# Mutating a minibinder against a halobacterial ADP-ribose pyrophosphatase

Target, ADP-ribose pyrophosphatase from Halobacteria: MTLTETSRERVDDWLADFSQRYESFERVGVRWELPPDRYDADRQRIAAGENGGAGVHLRNDEGSVLLVRDEGADGWTDPGGKREKGESFEAAARRETREETGVACALTGLLEVHVLEIVDETDPARPTLYSLIAIFAGEPVADDPAPRPAEGETAAVDWFDASPETVGYPEVATRPYPNPA

Starting 66-residue minibinder: MKLSDKQIKIIFFDEKGKPVLQVPKPSKGEIYKIKPPFSFREKDGITILYYYLKDFTEEEIKKIIE

The two are predicted to dock like this:
Amino acid sequence: MTLTETSRERVDDWLADFSQRYESFERVGVRWELPPDRYDADRQRIAAGENGGAGVHLRNDEGSVLLVRDEGADGWTDPGGKREKGESFEAAARRETREETGVACALTGLLEVHVLEIVDETDPARPTLYSLIAIFAGEPVADDPAPRPAEGETAAVDWFDASPETVGYPEVATRPYPNPA
Amino acid sequence: MKLSDKQIKIIFFDEKGKPVLQVPKPSKGEIYKIKPPFSFREKDGITILYYYLKDFTEEEIKKIIE
């Protein structure tokens, strides 16, 4: 089987598993047109069985949302990152949130799944790769945690009661907030 | 794709990722001519297509809204 076929099959298997374990979630189709070096890195990861990522839409008791802004990035995103080999999506979501923000969380459900179509922006003859990012709903487990950015990787972490002005993907802006603008 | 079974909506976004124009009933004659969306949502027989407004001319927008 080609890497296109194996990566697509892996994503389909994950979607089936999520559908069996969670009552509902939204699907978001996303196309990533990457520079060749980023495409190469993702191809190597996927060929090695290190596919996918996870994040958390993390809300506190007031309904405010914990968001991060990576070093060098303009927009705010959910805390999260790449899944490691052998790691569940749920474990990756909790681990990455803790690493990026210092906040431990409990997952309360699956909110949305971003199905990624990854292509080399310079060469359409290269195989399309498929991946998946799972965004879970969650809440903090520690009493009144003080979030902090991971040094050298995360530029800022904060609680938002309304969508930030600039977001890393539209879903951050379209989700409900307690104090919409 | 089962176009006859689906309600299509469009949301246009600015460069900051904010929704700036919503089209709940885009022109049926223009739907198949529309550029691929950068993202979409599909739930309960509704498909919402996400586009950046900057990728369209004023004339194209007018045709979609009509």

The target site combines a strand around Gly29, a loop from Glu165 to Tyr169, and a helical segment from Pro170 to Thr174. The binder's third strand pairs with the target strand, its loop around Lys16 meets the target loop, and its Phe13, Phe38 and Tyr50 gather around target Pro170.

All structures and binding changes are computed by a structure prediction model, not measured. Each round mutates the best design so far, called the template, and is compared with it.

## 1. Y50L

Y50L is predicted to impair binding. Binder Tyr50, on the fourth strand, rests against target Pro170, whereas the leucine variant cannot be placed reliably on the target. Aromatic rings stack well on proline, and the shorter leucine may cover it less effectively. Tyr50 stays.

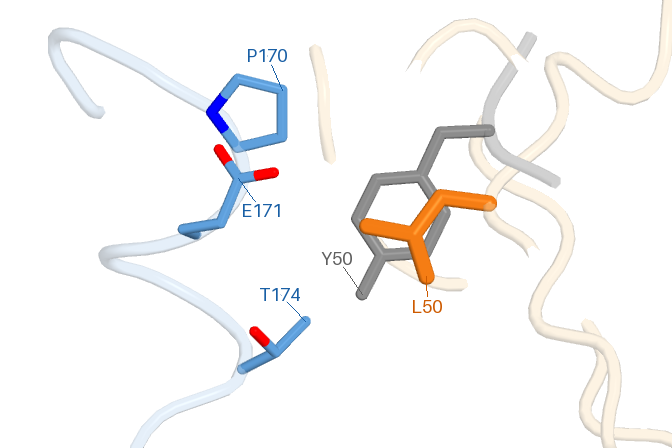
Y50L near target Pro170, Glu171 and Thr174, with the old side chain gray, the new one orange and target residues blue. These views use one predicted model apiece and draw its polar contacts as dashes; some don't hold up in repeat predictions, and the text doesn't count them.

## 2. S39A

S39A leaves predicted binding about the same. On the binder's third strand, Ser39 hydrogen-bonds to the backbone of target Gly29; alanine instead touches target Val30. Hydrogen bonds also appear from binder Glu42 to target Arg27, backbone to backbone, and from binder Tyr50 to target Glu171. These gains may offset the lost hydroxyl. The template is unchanged.

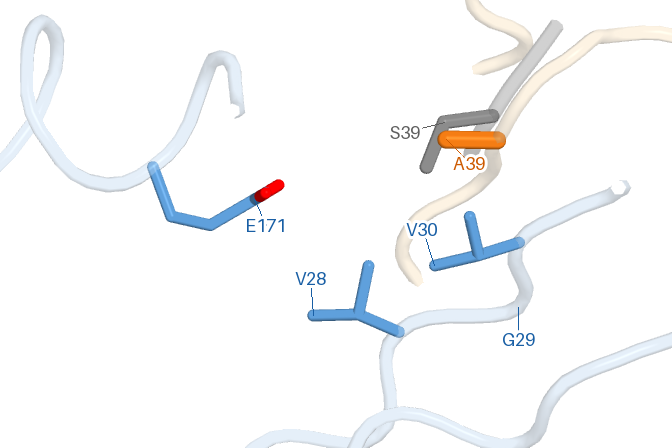
S39A beside target Val28, Gly29, Val30 and Glu171.

## 3. F13M

With F13M, predicted affinity is lower. Phe13, on the binder's first strand, lies against target Pro170 and Thr174, and the methionine variant has no dependable binding mode. Both side chains are hydrophobic, so the flat, rigid ring probably matters. Phe13 is retained.

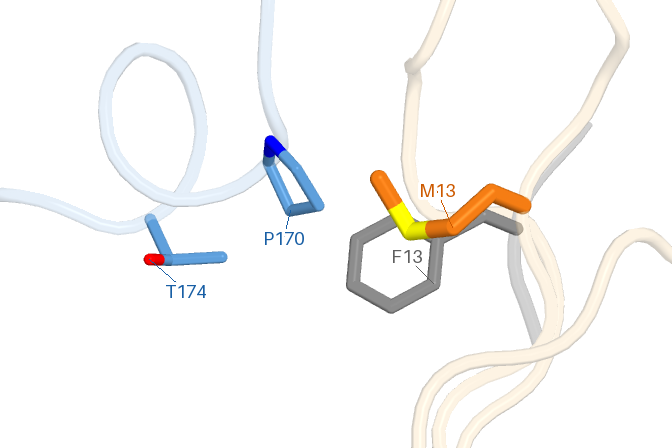
F13M next to target Pro170 and Thr174.

## 4. G17N

The G17N variant is predicted to bind much more tightly. Binder Gly17, in a loop, only grazes the target. Asparagine hydrogen-bonds to the backbone of target Val167 and Gly168 and nestles against Val167, Tyr169 and Pro170. Binder Lys18 gains a bond to the target Glu165 backbone and binder Pro36 meets target Arg31, although binder Phe13 leaves target Thr174.

The small amide probably fills a gap while satisfying exposed backbone groups. This variant becomes the template.

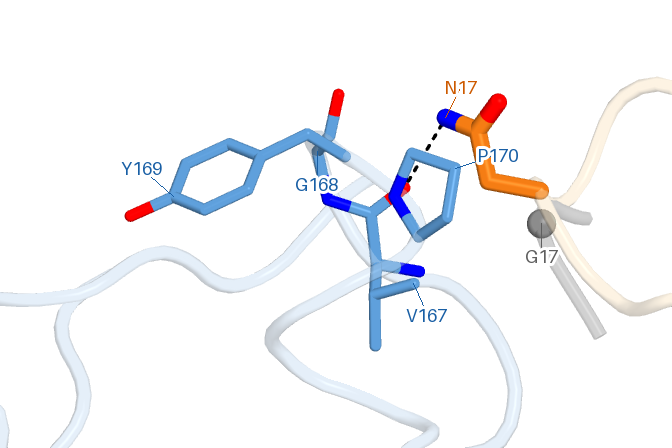
G17N against target Val167, Gly168, Tyr169 and Pro170.

## 5. K16F + N17Y

K16F + N17Y is expected to reduce affinity sharply. In the template, binder Lys16 forms a salt bridge with target Glu165, touches Thr166 and shares a backbone hydrogen bond with Val167, while binder Asn17 bonds to the same loop. With aromatics at both positions, the model finds no convincing complex. The rings may crowd this polar loop, but their effects cannot be separated. Neither is kept.

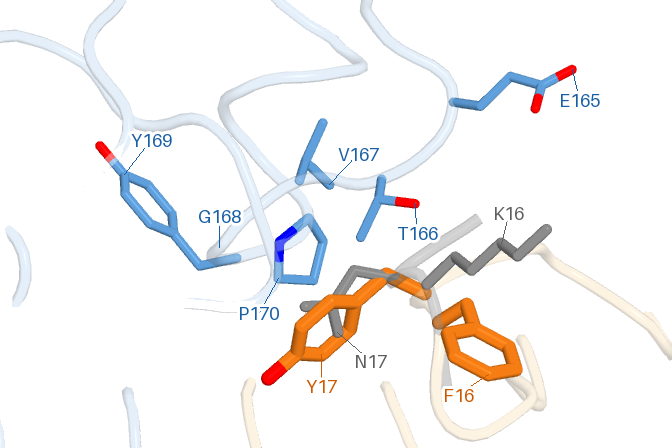
K16F + N17Y along the target segment from Glu165 to Pro170.

## 6. P37A + F38L

Predicted binding is weaker with P37A + F38L. Binder Pro37, just before the third strand, brushes target Arg31, while alanine makes no lasting contact. Leu38 still touches target Pro170 but lacks the backbone hydrogen bond that Phe38 makes with Arg31. Binder Pro36 also loses Arg31, and binder Ser39 switches from target Gly29 to Glu171.

Either a loop loosened by the loss of proline or a poorer fit at position 38 could be responsible. The template stands.

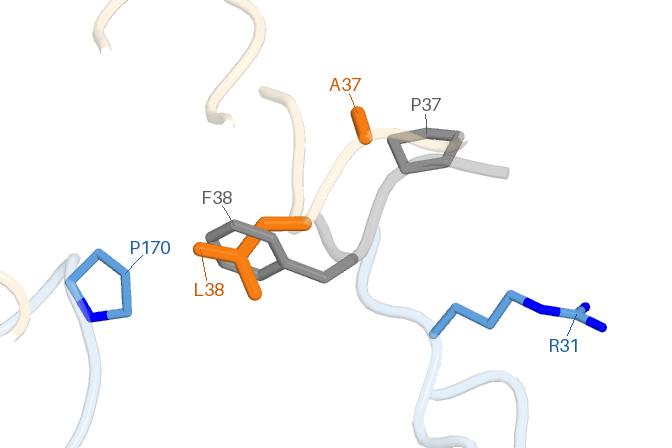
P37A + F38L near target Arg31 and Pro170.

## 7. K16H + P36Y

K16H + P36Y is predicted to improve binding. Binder His16 gives up the salt bridge to target Glu165, hydrogen-bonds to Thr166 and preserves the backbone bond with Val167, so that salt bridge appears dispensable. Binder Tyr36, also in a loop, lies against target Arg31 as proline does, and its ring may offer arginine a broader surface. Neither mutation can be credited alone, and both enter the template.

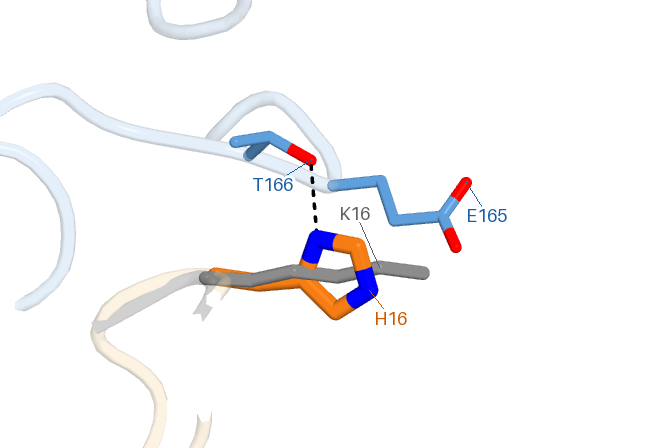
K16H beside target Glu165 and Thr166.

## 8. K18E + S39V

Predicted affinity is far lower for K18E + S39V. Binder Lys18 hydrogen-bonds to the backbone of target Pro164 and Glu165 and touches Ala173, while binder Ser39 bonds to the target Gly29 backbone. The variant's position on the target is uncertain.

Glutamate cannot donate lysine's hydrogen bonds and may be repelled by target Glu165. The tolerance of alanine at position 39 in round 2 points toward K18E, but valine is bulkier and could also interfere. Both are discarded.

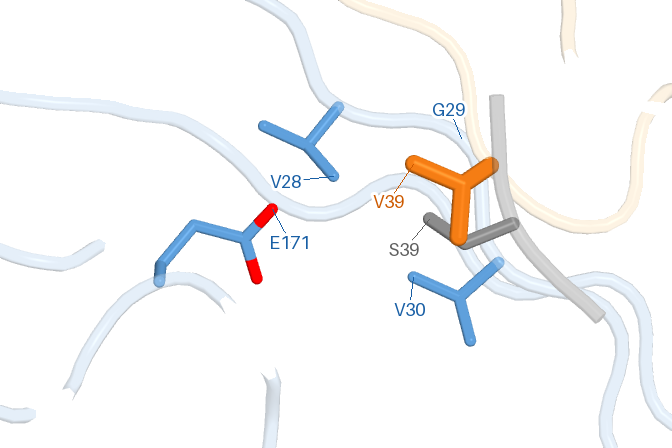
S39V beside target Val28, Gly29, Val30 and Glu171.

## 9. I46V

I46V has no clear effect on predicted affinity. Neither side chain at this position on the binder's fourth strand consistently reaches the target, so trimming a methyl group plausibly matters little. The template keeps Ile46.

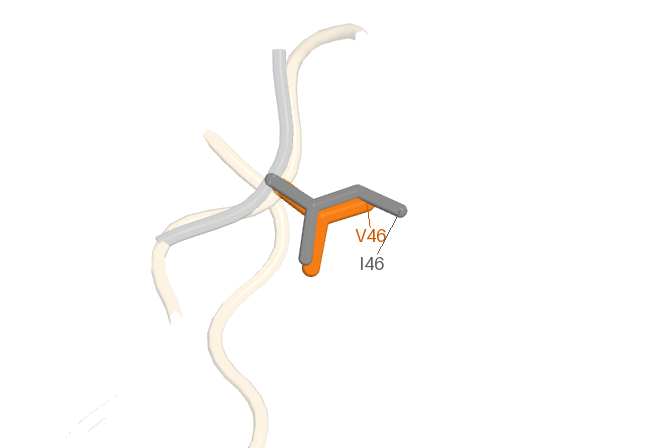
I46V, with no target residue close enough to be drawn.

## 10. N17L + Y36V

The N17L + Y36V variant is predicted to bind much more weakly. Binder Leu17 still sits against target Val167 through Pro170, but without asparagine's hydrogen bonds to the backbone. Binder Val36 maintains contact with target Arg31, and binder Lys18 loses its bond to the target Glu165 backbone.

Leucine is close to asparagine in size, so this result and round 4 suggest that filling the space is not enough. The smaller residue at position 36 may also contribute. The pair is rejected.

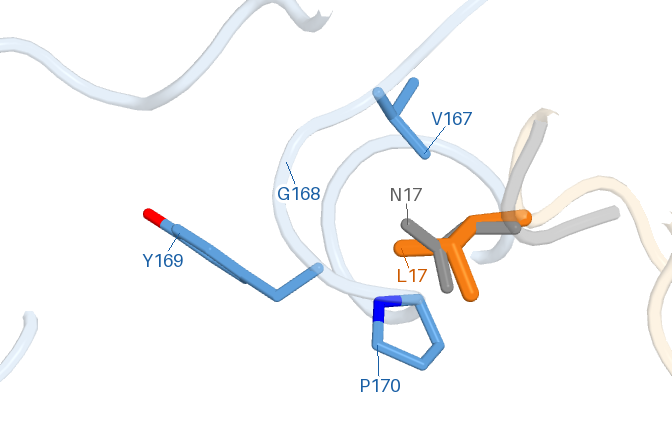
N17L against target Val167, Gly168, Tyr169 and Pro170.

## 11. F38N + F40Y

F38N + F40Y is expected to reduce affinity. Binder Asn38 keeps the backbone bond with target Arg31 but no longer reaches Pro170. Binder Tyr40, further along the third strand, lies over target Gly29 and pairs with its backbone just as phenylalanine does. Binder Ser39 shifts from target Gly29 to Val30 and Glu171. Lost hydrophobic cover on Pro170 is a plausible cause, though it is not isolated. Neither mutation is adopted.

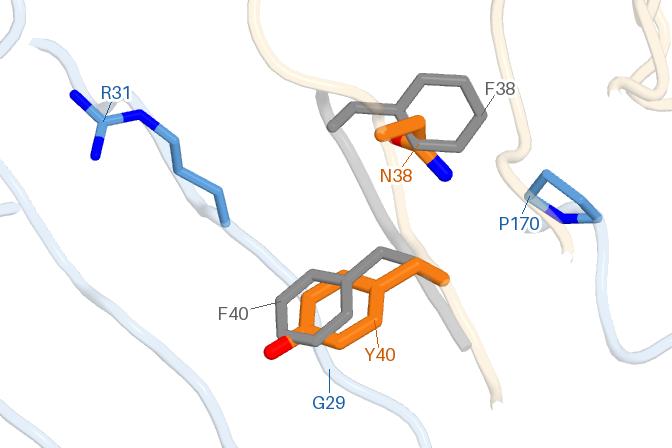
F38N + F40Y near target Gly29, Arg31 and Pro170.

## 12. K6D + F38I

Predicted binding is stronger with K6D + F38I. Binder loop position 6 has no persistent target contact before or after. Binder Ile38 stays against target Pro170 but loses the backbone bond with Arg31. Binder Phe13 regains target Thr174, Ser39 trades Gly29 for Glu171, and Arg41 settles against Glu26 as Lys43 loses its salt bridge there.

Round 6 shows several of the same shifts with the opposite outcome, so contacts alone do not explain the gain. Isoleucine's β-branching may suit the strand, and Asp6 could act indirectly. Both mutations are carried forward.

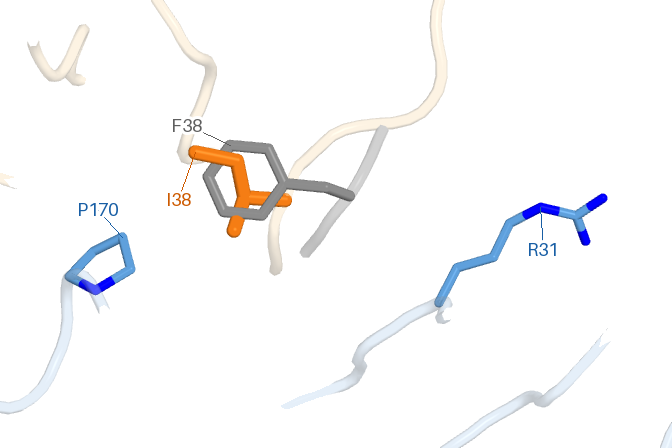
F38I near target Arg31 and Pro170.

## 13. G29E + Y50H

G29E + Y50H is predicted to impair binding. The binder's own position 29, in a loop, stays clear of the target. Binder Tyr50 spans target Pro170, Glu171 and Thr174 and hydrogen-bonds to Thr174, whereas histidine touches and bonds to Glu171 alone. Binder Arg41 loses its salt bridge to Glu171, although binder Lys43 recovers one to target Glu26.

As in round 1, a smaller side chain seems to cover the helix less well, though replacing the loop glycine could also carry a cost. The template is retained.

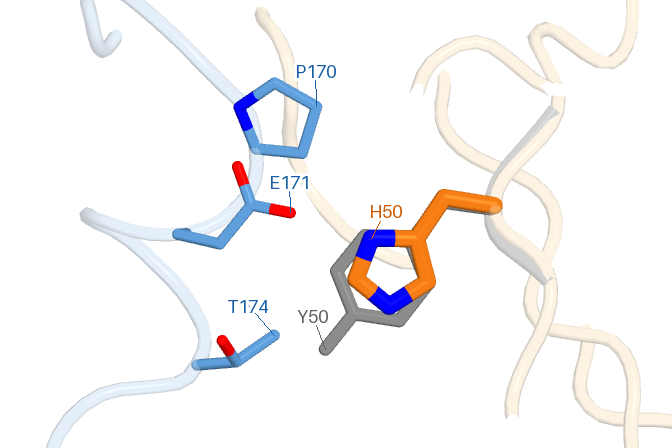
Y50H facing target Pro170, Glu171 and Thr174.

## 14. L3I + F40Y

Predicted binding is essentially unchanged by L3I + F40Y. Binder position 3 lies in a loop off the interface, and Tyr40 reproduces the contacts of Phe40 with target Gly29. The added hydroxyl seems neutral, which makes F38N the likelier cause of the decline in round 11. Neither mutation is kept.

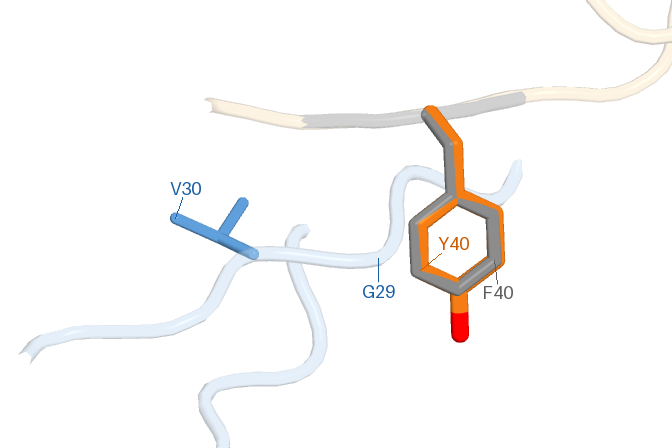
F40Y over target Gly29 and Val30.

## 15. S39A + Y52I

S39A + Y52I is expected to reduce affinity substantially. Binder Ala39 touches target Val30 in place of serine's hydrogen bond to Glu171. Binder Tyr52, on the fourth strand, skims target Pro170, while isoleucine has no stable contact. Binder Ile38 also loses Pro170, and Tyr50 no longer lies closely against target Glu171 and Thr174.

Tyr52 may brace its neighbors around the helix. However, the neutral S39A result in round 2 comes from a template where serine has a different partner, so either mutation could be responsible. The template stays.

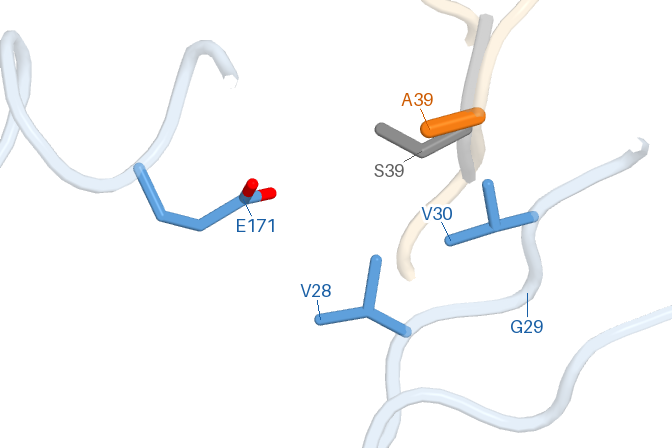
S39A beside target Val28, Gly29, Val30 and Glu171.

## What the target favors

The best design comes from round 12 and carries K6D + K16H + G17N + P36Y + F38I. Its interface is confidently modelled, and it is predicted to bind much more tightly than the starting design.

Final sequence: MKLSDDQIKIIFFDEHNKPVLQVPKPSKGEIYKIKYPISFREKDGITILYYYLKDFTEEEIKKIIE

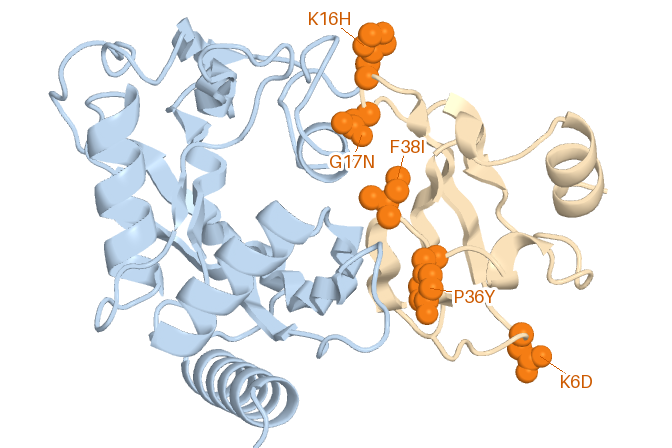
The final complex, with the target pale blue, the binder pale orange and side chains that differ from the start as orange spheres.

At the target loop, the predictions favor a compact side chain that hydrogen-bonds to the backbone: binder Asn17 gives the only large gain, and the only one traceable to a single mutation. Histidine at binder position 16 appears to suit target Thr166.

Around target Pro170, they favor aromatic rings at binder positions 13 and 50 and a hydrophobic residue at 38, with isoleucine in the best design. Along the target strand, binder position 40 accepts phenylalanine or tyrosine over Gly29, binder Tyr36 meets Arg31, and binder Arg41 forms salt bridges with Glu26 and the helix's Glu171.

The predictions argue against replacing binder Phe13 or Tyr50 with smaller or more flexible residues. On the weaker evidence of paired mutations, they also disfavor hydrophobic or bulky residues at binder position 17, an acid at 18, a small polar residue at 38, and loss of Pro37 or Tyr52.